Client: This site on a BLUF domain-containing protein from Sphingomonadaceae mixes acidic side chains, a tryptophan and exposed backbone. How can a nanobody cover it while replacing the hydrogen bonds those polar groups make with water?

The target is: MSNEMISSISYISTARAGLTDADFQAILEEASKRNETLGLTGLLTFNGLNFMQTLEGSKKSVGECIRLIEADRRHDGLVFFDRREIKHREFPDWRMAGIMVGQDRQHGKAQLDEILSAAEIAPETRKHFESFQSFGTPAQ

The starting nanobody is: QVQLQESGGGLVQPGGSLRLSCAASGSDEHINGMGWYRQPPGKQREWVATIHSSGRIGYADSVKGRFAISRDNAKNTVYLQMNDLKPEDTAVYYCNARGQVQSSWGQGTQVTVSS

Structure prediction before any mutation:
């Protein structure tokens, strides 16, 4: 019986030109199935231009998923900006939550508020996704 | 696709209470969580409360301590007990059932808090 630490990684990337909302739904379905098998949880957001994702689980499962993410042609320009070992999952109820954000995304803020409501979510994690949502909204 | 039936809305005075119910039927996917959102007049829909299949509960800051969500698993029904209601709680309240990727929404029930 070991006290397993949870690996948590976060990245931002640029979506392939022409990627649609339907493509995003397909990505979510694939990610959810894989996360179920690998024991991963997380949040994936899309603002029409960029993806931002946090992914958490065992070191082995996260490492396997990173290789798949790096090979995925639906995005490029990956920047891993956060990597932590944590005691409790930040997204324990979400095999892969998926949110489209920005000015043309109905209910995106409300859905993000729901997902980020967990007490275990670190302030920096919350700020990353909240900033990403604001980045996708043009200034008037 | 899950079908949701909301009930319990109405007109209430400030400081009053209401209890909303949402019964889920149809089961073409697993429900991972159920909860409530609301849409105040002239505003965007906002999250209120969720009870996850794990039993974890979340509340929006604006309702913490006043609202309580609960679930009857045998009936696939969630309840929202709303106490100490304020005029800013006036909204159409929508039940939401979350599957793996997609959500189902009810048609909404009006709650009006006015003297």
């Amino acid at each position: 019986m070991s006290n397993e630490m949870i690996s948590s990684i976060s990245y931002i990337s640029t979506a392939r030109a022409g990627l649609t909302d339907a493509d995003f739904q397909a990505i979510l379905e694939e990610a959810s199935k894989r996360n179920e098998t690998l024991g991963l949880t997380g949040l994936l957001t899309f603002n029409g231009l960029n993806f931002m994702q946090t992914l958490e689980g065992s070191k082995k499962s996260v490492g396997e998923c990173i290789r798949l993410i790096e090979a995925d042609r639906r995005h490029d320009g990956l920047v891993f900006f956060d990597r932590r070992e944590i005691k409790h999952r930040e997204f324990p109820d979400w095999r892969m939550a998926g949110i489209m954000v920005g000015q043309d995304r109905q209910h995106g803020k409300a859905q993000l508020d729901e997902i980020l409501s967990a007490a275990e979510i670190a302030p920096e994690t919350r700020k990353h996704f909240e900033s990403f949502q604001s980045f996708g909204t043009p200034a008037q | 696709q899950v079908q949701l039936q909301e009930s319990g809305g109405g007109l209430v005075q400030p400081g009053g209470s209401l209890r909303l119910s949402c019964a889920a039927s149809g089961s073409d996917e697993h429900i991972n969580g159920m909860g409530w959102y609301r849409q105040p007049p002239g505003k965007q829909r906002e999250w209120v409360a969720t009870i996850h299949s794990s039993g974890r509960i979340g509340y929006a800051d604006s309702v913490k301590g006043r609202f309580a969500i609960s679930r009857d698993n045998a009936k696939n029904t969630v309840y929202l007990q709303m106490n100490d209601l304020k005029p800013e709680d006036t909204a159409v309240y929508y039940c939401n059932a979350r599957g793996q990727v997609q959500s189902s929404w009810g048609q909404g029930t009006q709650v009006t808090v006015s003297s």

Consultant: The structures and the direction of every binding change come from computation, without confirmation by measurement. Numbering runs sequentially along each chain, not by an antibody scheme. At the start, the binder's CDR2 meets the target loop around D93, its framework lies against the helix carrying E114, and CDR3 reaches target W94, R95 and the helix bearing L28 and E29. Mutations are always in the binder and go into the template, the best design so far.

Client: Binder H52 rests against target D93 and W94. What does H52V do?

Consultant: It scores about level with the template, which stays. V52 still touches D93, and binder N32 picks up contact with W94, perhaps making up for the missing ring.

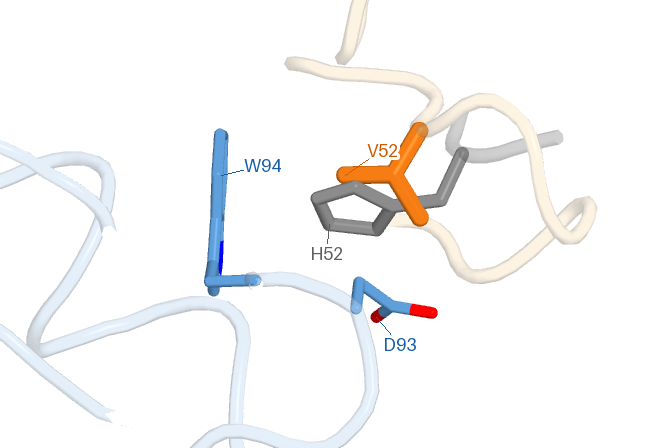
H52V beside target D93 and W94, with the old side chain gray, the new one orange and target residues blue. The close-ups each come from a single predicted structure, whose polar contacts are dashed; some don't hold up in repeat predictions, and the text doesn't count them.

Client: And H52F/R98G/Q100N? Besides H52, this replaces R98, which touches target W94 and pairs with E114, and Q100, which hydrogen-bonds to target S32 and R95.

Consultant: That variant is far less likely to bind, by the model. No reliable pose emerges. Removing several polar interactions together may be responsible, but no mutation can be singled out.

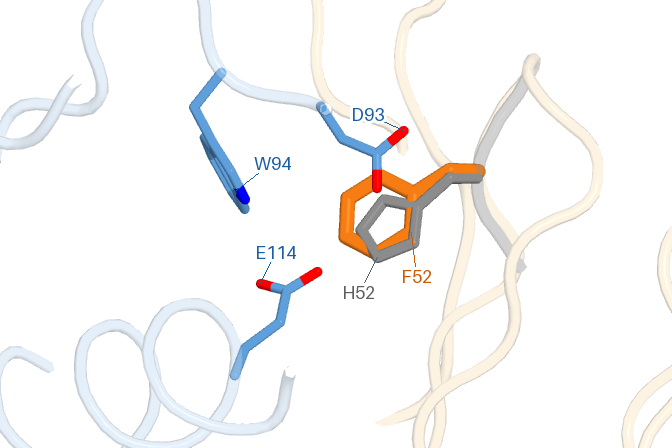
H52F laid onto the earlier pose, with target D93, W94 and E114.

Client: What about R56K/G58D/R98V? R56 touches target P92 and pairs with D93, G58 grazes target S117, and R98 spans target W94 and E114.

Consultant: It scores far below the template. With no dependable placement, I can only infer that removing a positive charge and adding a negative one suits this acidic patch poorly.

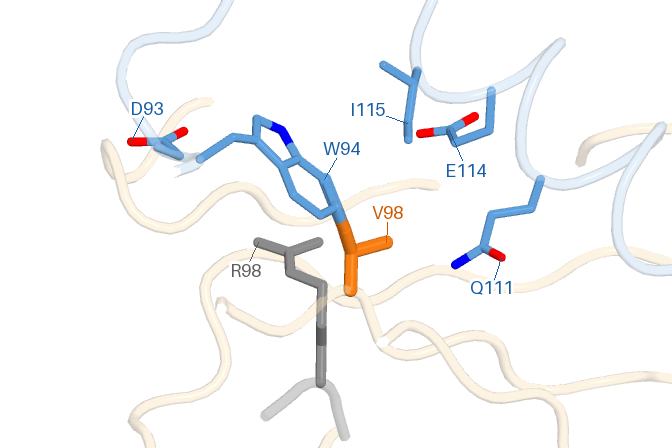
R98V with target D93, W94, Q111, E114 and I115.

Client: G58N/R98V/V101N changes two of those positions, plus V101, which lies against target L28 and E29. How does it fare?

Consultant: It is a far poorer predicted binder. The nanobody shifts, bringing V98 against target I12, V79 and F81, while N58 and N101 find no lasting partners. Contacts with target D93, H107 and E114 are lost, suggesting that the replaced residues together help set the orientation.

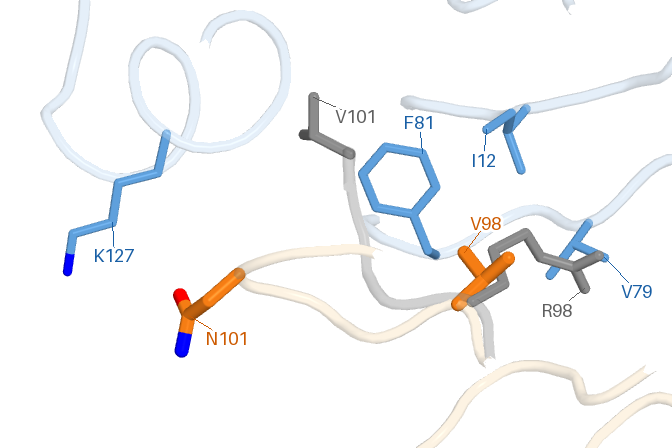
V101N and R98V with target I12, V79, F81 and K127, the old binder laid onto the new pose.

Client: Binder S54 hydrogen-bonds to target D93. What happens with S54N/G58R/V101I, which also alters the glycine near target S117 and the valine on L28 and E29?

Consultant: Binding is predicted to be weaker. R58 gains a salt bridge to target E114 and a hydrogen bond to S117, but N54 hardly reaches D93, I101 keeps only E29, and binder Y37 loses its bond to E114. The losses may outweigh the added charge pair.

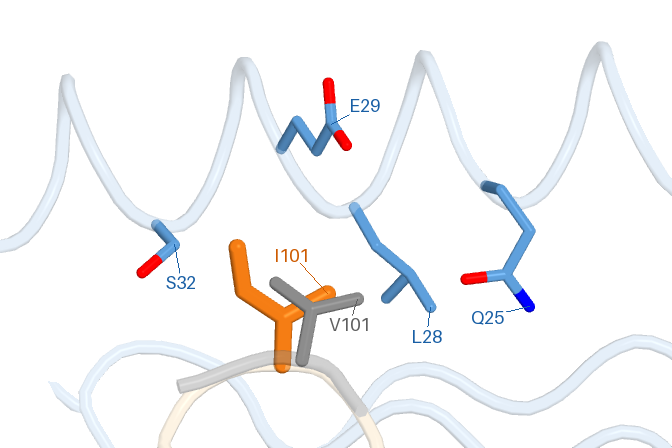
V101I with target Q25, L28, E29 and S32.

Client: What if that serine on target D93 changes alone, as S54L?

Consultant: The variant scores below the template. Leucine only brushes D93 and has no hydroxyl to offer the carboxylate, so the lost hydrogen bond is the likely cost.

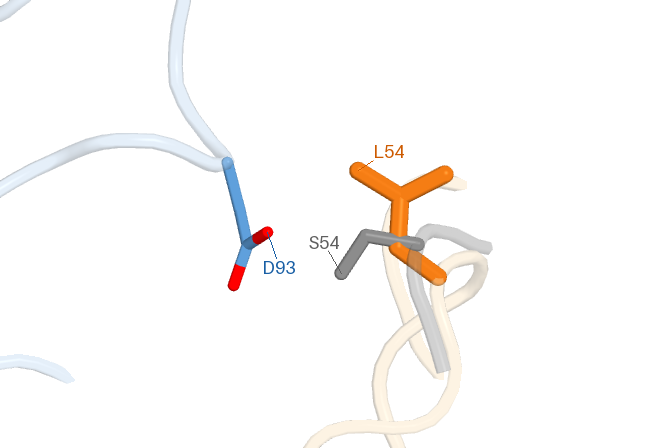
S54L beside target D93.

Client: How about H52R, at the histidine lying on target D93 and W94?

Consultant: It is predicted to bind more tightly and becomes the template. R52 forms salt bridges with target D93 and E114, and binder N32 bonds to the D93 backbone. Binder Y37 and R98 give up their bonds to E114, as Q100 does with target S32. A long cation reaching both acids apparently more than repays this.

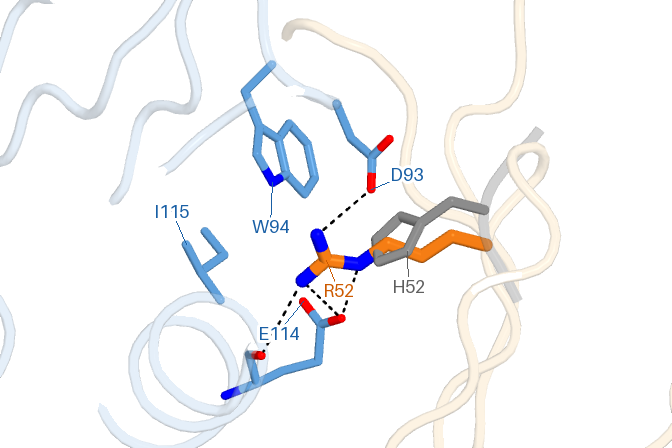
H52R with target D93, W94, E114 and I115.

Client: Then N32V/R52Y/V101K? N32 touches target D93 and W94, R52 bridges the acids, and V101 covers target L28 and E29.

Consultant: This falls far below the new template. Y52 hydrogen-bonds to E114 but carries no charge, V32 loses the backbone bond, and K101 pairs with E29 while leaving L28. The new salt bridge probably cannot offset the combined losses.

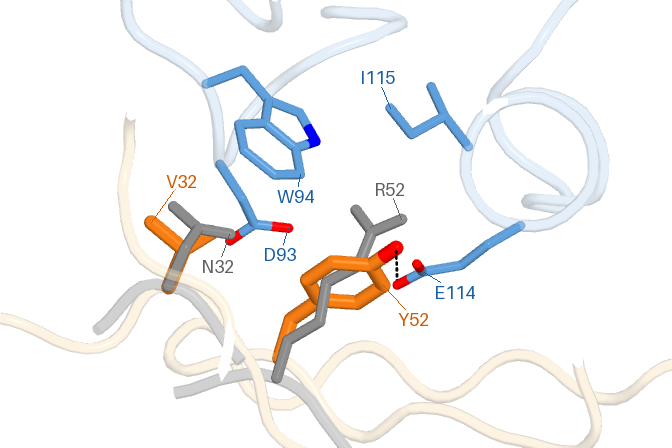
R52Y and N32V with target D93, W94, E114 and I115.

Client: What of E29S/Q100D/S103N? The binder's own E29 has no regular partner, Q100 bonds to the target backbone at D93 and R95, and S103 bonds to target Q111.

Consultant: By the model, it is more likely to bind, and all three mutations carry forward. D100 hydrogen-bonds to target S32 and the backbone of R95 and M96. N103 keeps the Q111 bond, and binder R98 adds another. Aspartate plausibly suits this cluster of hydroxyl and amide donors, though its contribution is not isolated.

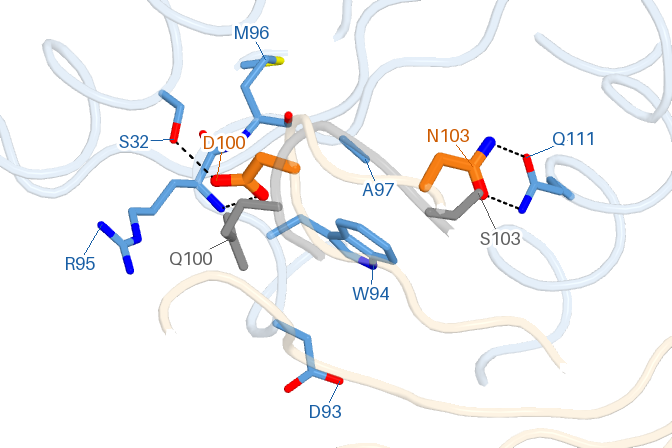
Q100D and S103N with target residues including S32, R95, M96 and Q111.

Client: In I31L/I57L/G99S, neither isoleucine consistently touches the target, and G99 just skims target W94. Does anything change?

Consultant: Predicted binding is essentially unchanged, so the template stays. Neither leucine engages the target, and S99 still only skims W94. The binder's V101 backbone gains a bond to target Q25 while R98 loses its bond to Q111, possibly an even trade.

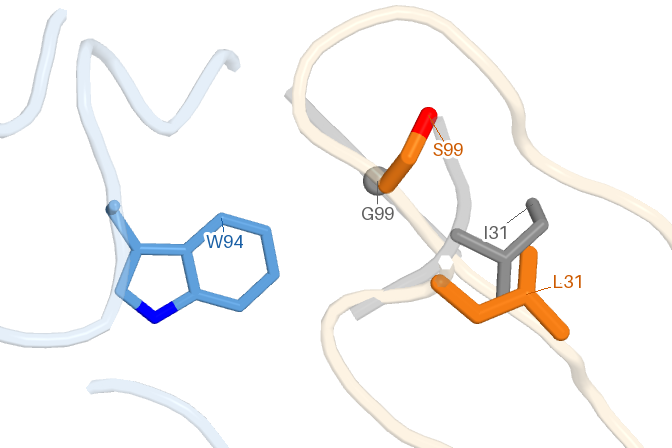
G99S and I31L with target W94.

Client: And G99S alone, at that glancing contact with target W94?

Consultant: It also scores about the same and is not kept. The bond to target Q25 appears again, but binder R52 loses its D93 salt bridge and D100 its M96 backbone bond, which may cancel the gain.

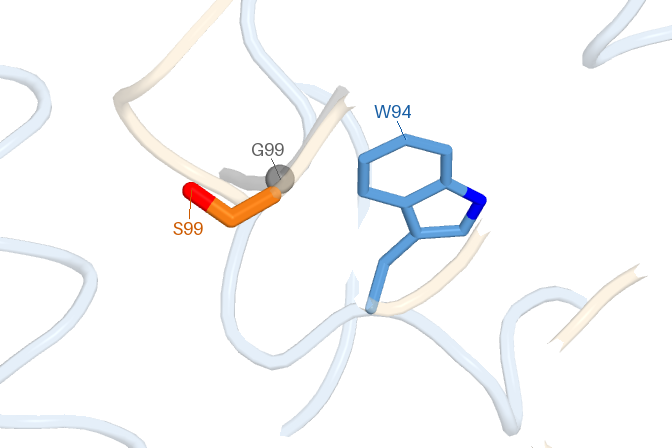
G99S beside target W94.

Client: What does R52E/R56L/D100G do? Both arginines pair with target D93, R52 also with E114, and D100 holds target S32, R95 and M96.

Consultant: The model makes it far less likely to bind and finds no convincing pose. Glutamate between two acids should be repelled, while leucine and glycine cannot make the old side-chain bonds. Any of these could contribute.

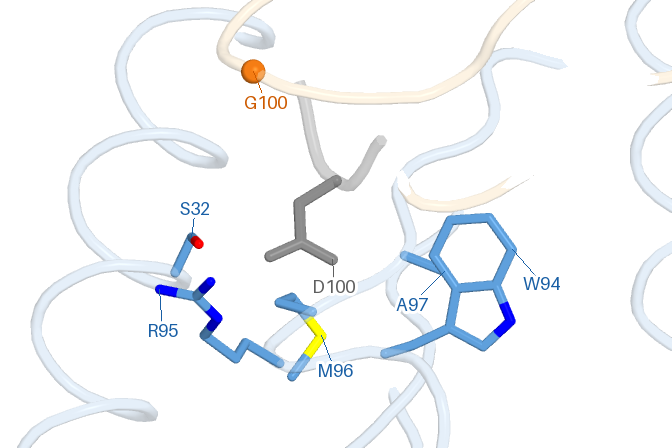
D100G laid onto the earlier pose, with target S32, W94, R95, M96 and A97.

Client: How does D28I/H30G/G99S compare? Binder D28 and H30, in CDR1, lack stable target contacts, and G99 lightly touches target W94.

Consultant: It is a better predicted binder and becomes the template. I28 and G30 still have no steady partners. The bond to target Q25 appears, while binder N32 leaves W94 and R52 loses its D93 salt bridge. These contacts do not explain the gain. Since G99S alone is neutral, the CDR1 mutations probably matter, with or without it, perhaps through loop shape or reduced negative charge.

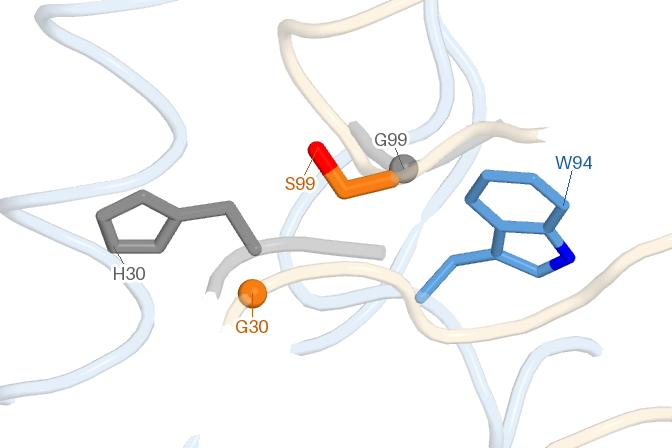
G99S and H30G with target W94.

Client: Binder R52 now lies against target D93 and W94 and pairs with E114. What about R52S?

Consultant: That is predicted to bind more weakly. Serine hydrogen-bonds to D93 but is short and uncharged, so losing the E114 salt bridge is the likely cause.

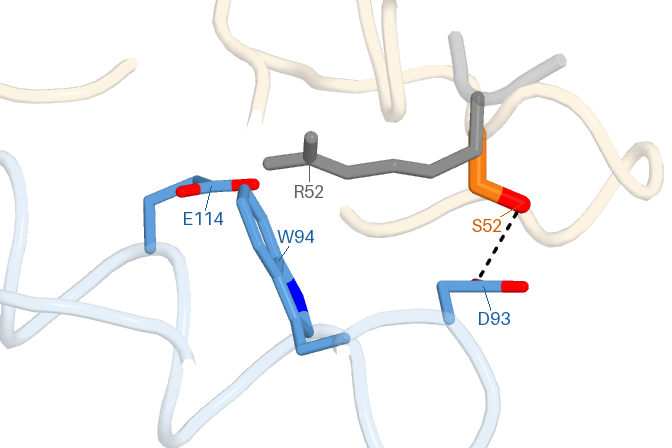
R52S with target D93, W94 and E114.

Client: Binder S99 makes only faint contact with target W94. How does S99I fare?

Consultant: It scores far below the template, with no trustworthy pose. Glycine and serine both fit here, so a bulky, branched side chain may crowd the interface or distort CDR3.

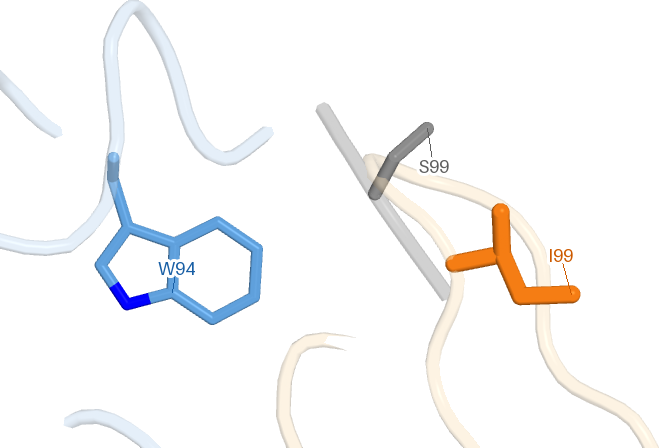
S99I beside target W94.

Client: And R52Q/S54D/V101D? R52 pairs with target E114, S54 bonds to target D93, and V101 meets target Q25, L28 and E29.

Consultant: It is a far poorer predicted binder, and its placement is uncertain. It removes a cation and puts carboxylates where they would face target D93 and E29, so repulsion is a reasonable guess.

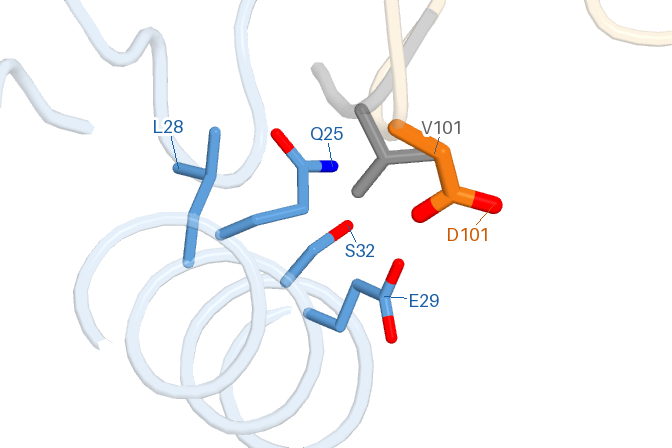
V101D laid onto the earlier pose, with target Q25, L28, E29 and S32.

Client: Which design comes out best overall?

Consultant: The one carrying D28I/E29S/H30G/H52R/G99S/Q100D/S103N. It is predicted to bind far more tightly than the start, with a confidently modelled interface.

Its sequence is: QVQLQESGGGLVQPGGSLRLSCAASGSISGINGMGWYRQPPGKQREWVATIRSSGRIGYADSVKGRFAISRDNAKNTVYLQMNDLKPEDTAVYYCNARSDVQNSWGQGTQVTVSS

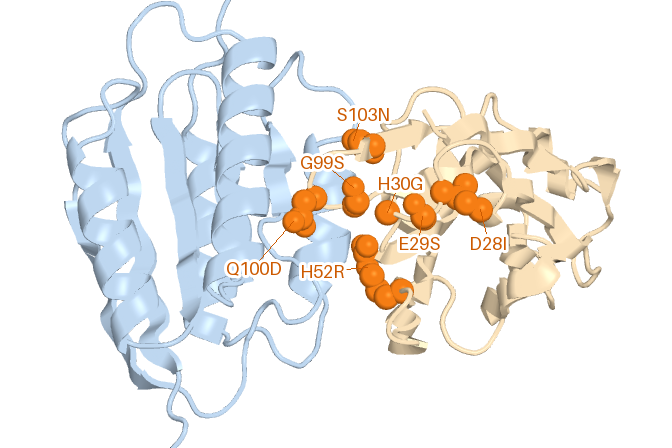
The whole final complex, target pale blue and binder pale orange, with side chains that differ from the start as orange spheres.

Client: So what does this target want from a binder?

Consultant: The predictions favor cations and hydrogen-bond donors facing its acids. Single mutations support arginine at binder position 52, reaching target E114, and serine at 54, bonding to D93. Binder R56 adds salt bridges to target D93 and E120, while framework Y37, R45, W47 and W105 cover the target from H107 to S117.

In CDR3, they favor R98 against target W94, a small residue at 99, aspartate at 100 for target S32 and the R95 and M96 backbone, and valine at 101 against target L28 and E29. The evidence for 98, 100 and 101 comes only from combined mutations, so it is less certain. They argue against bulk at 99, giving up the interface arginines, and placing acidic side chains opposite the target's carboxylates.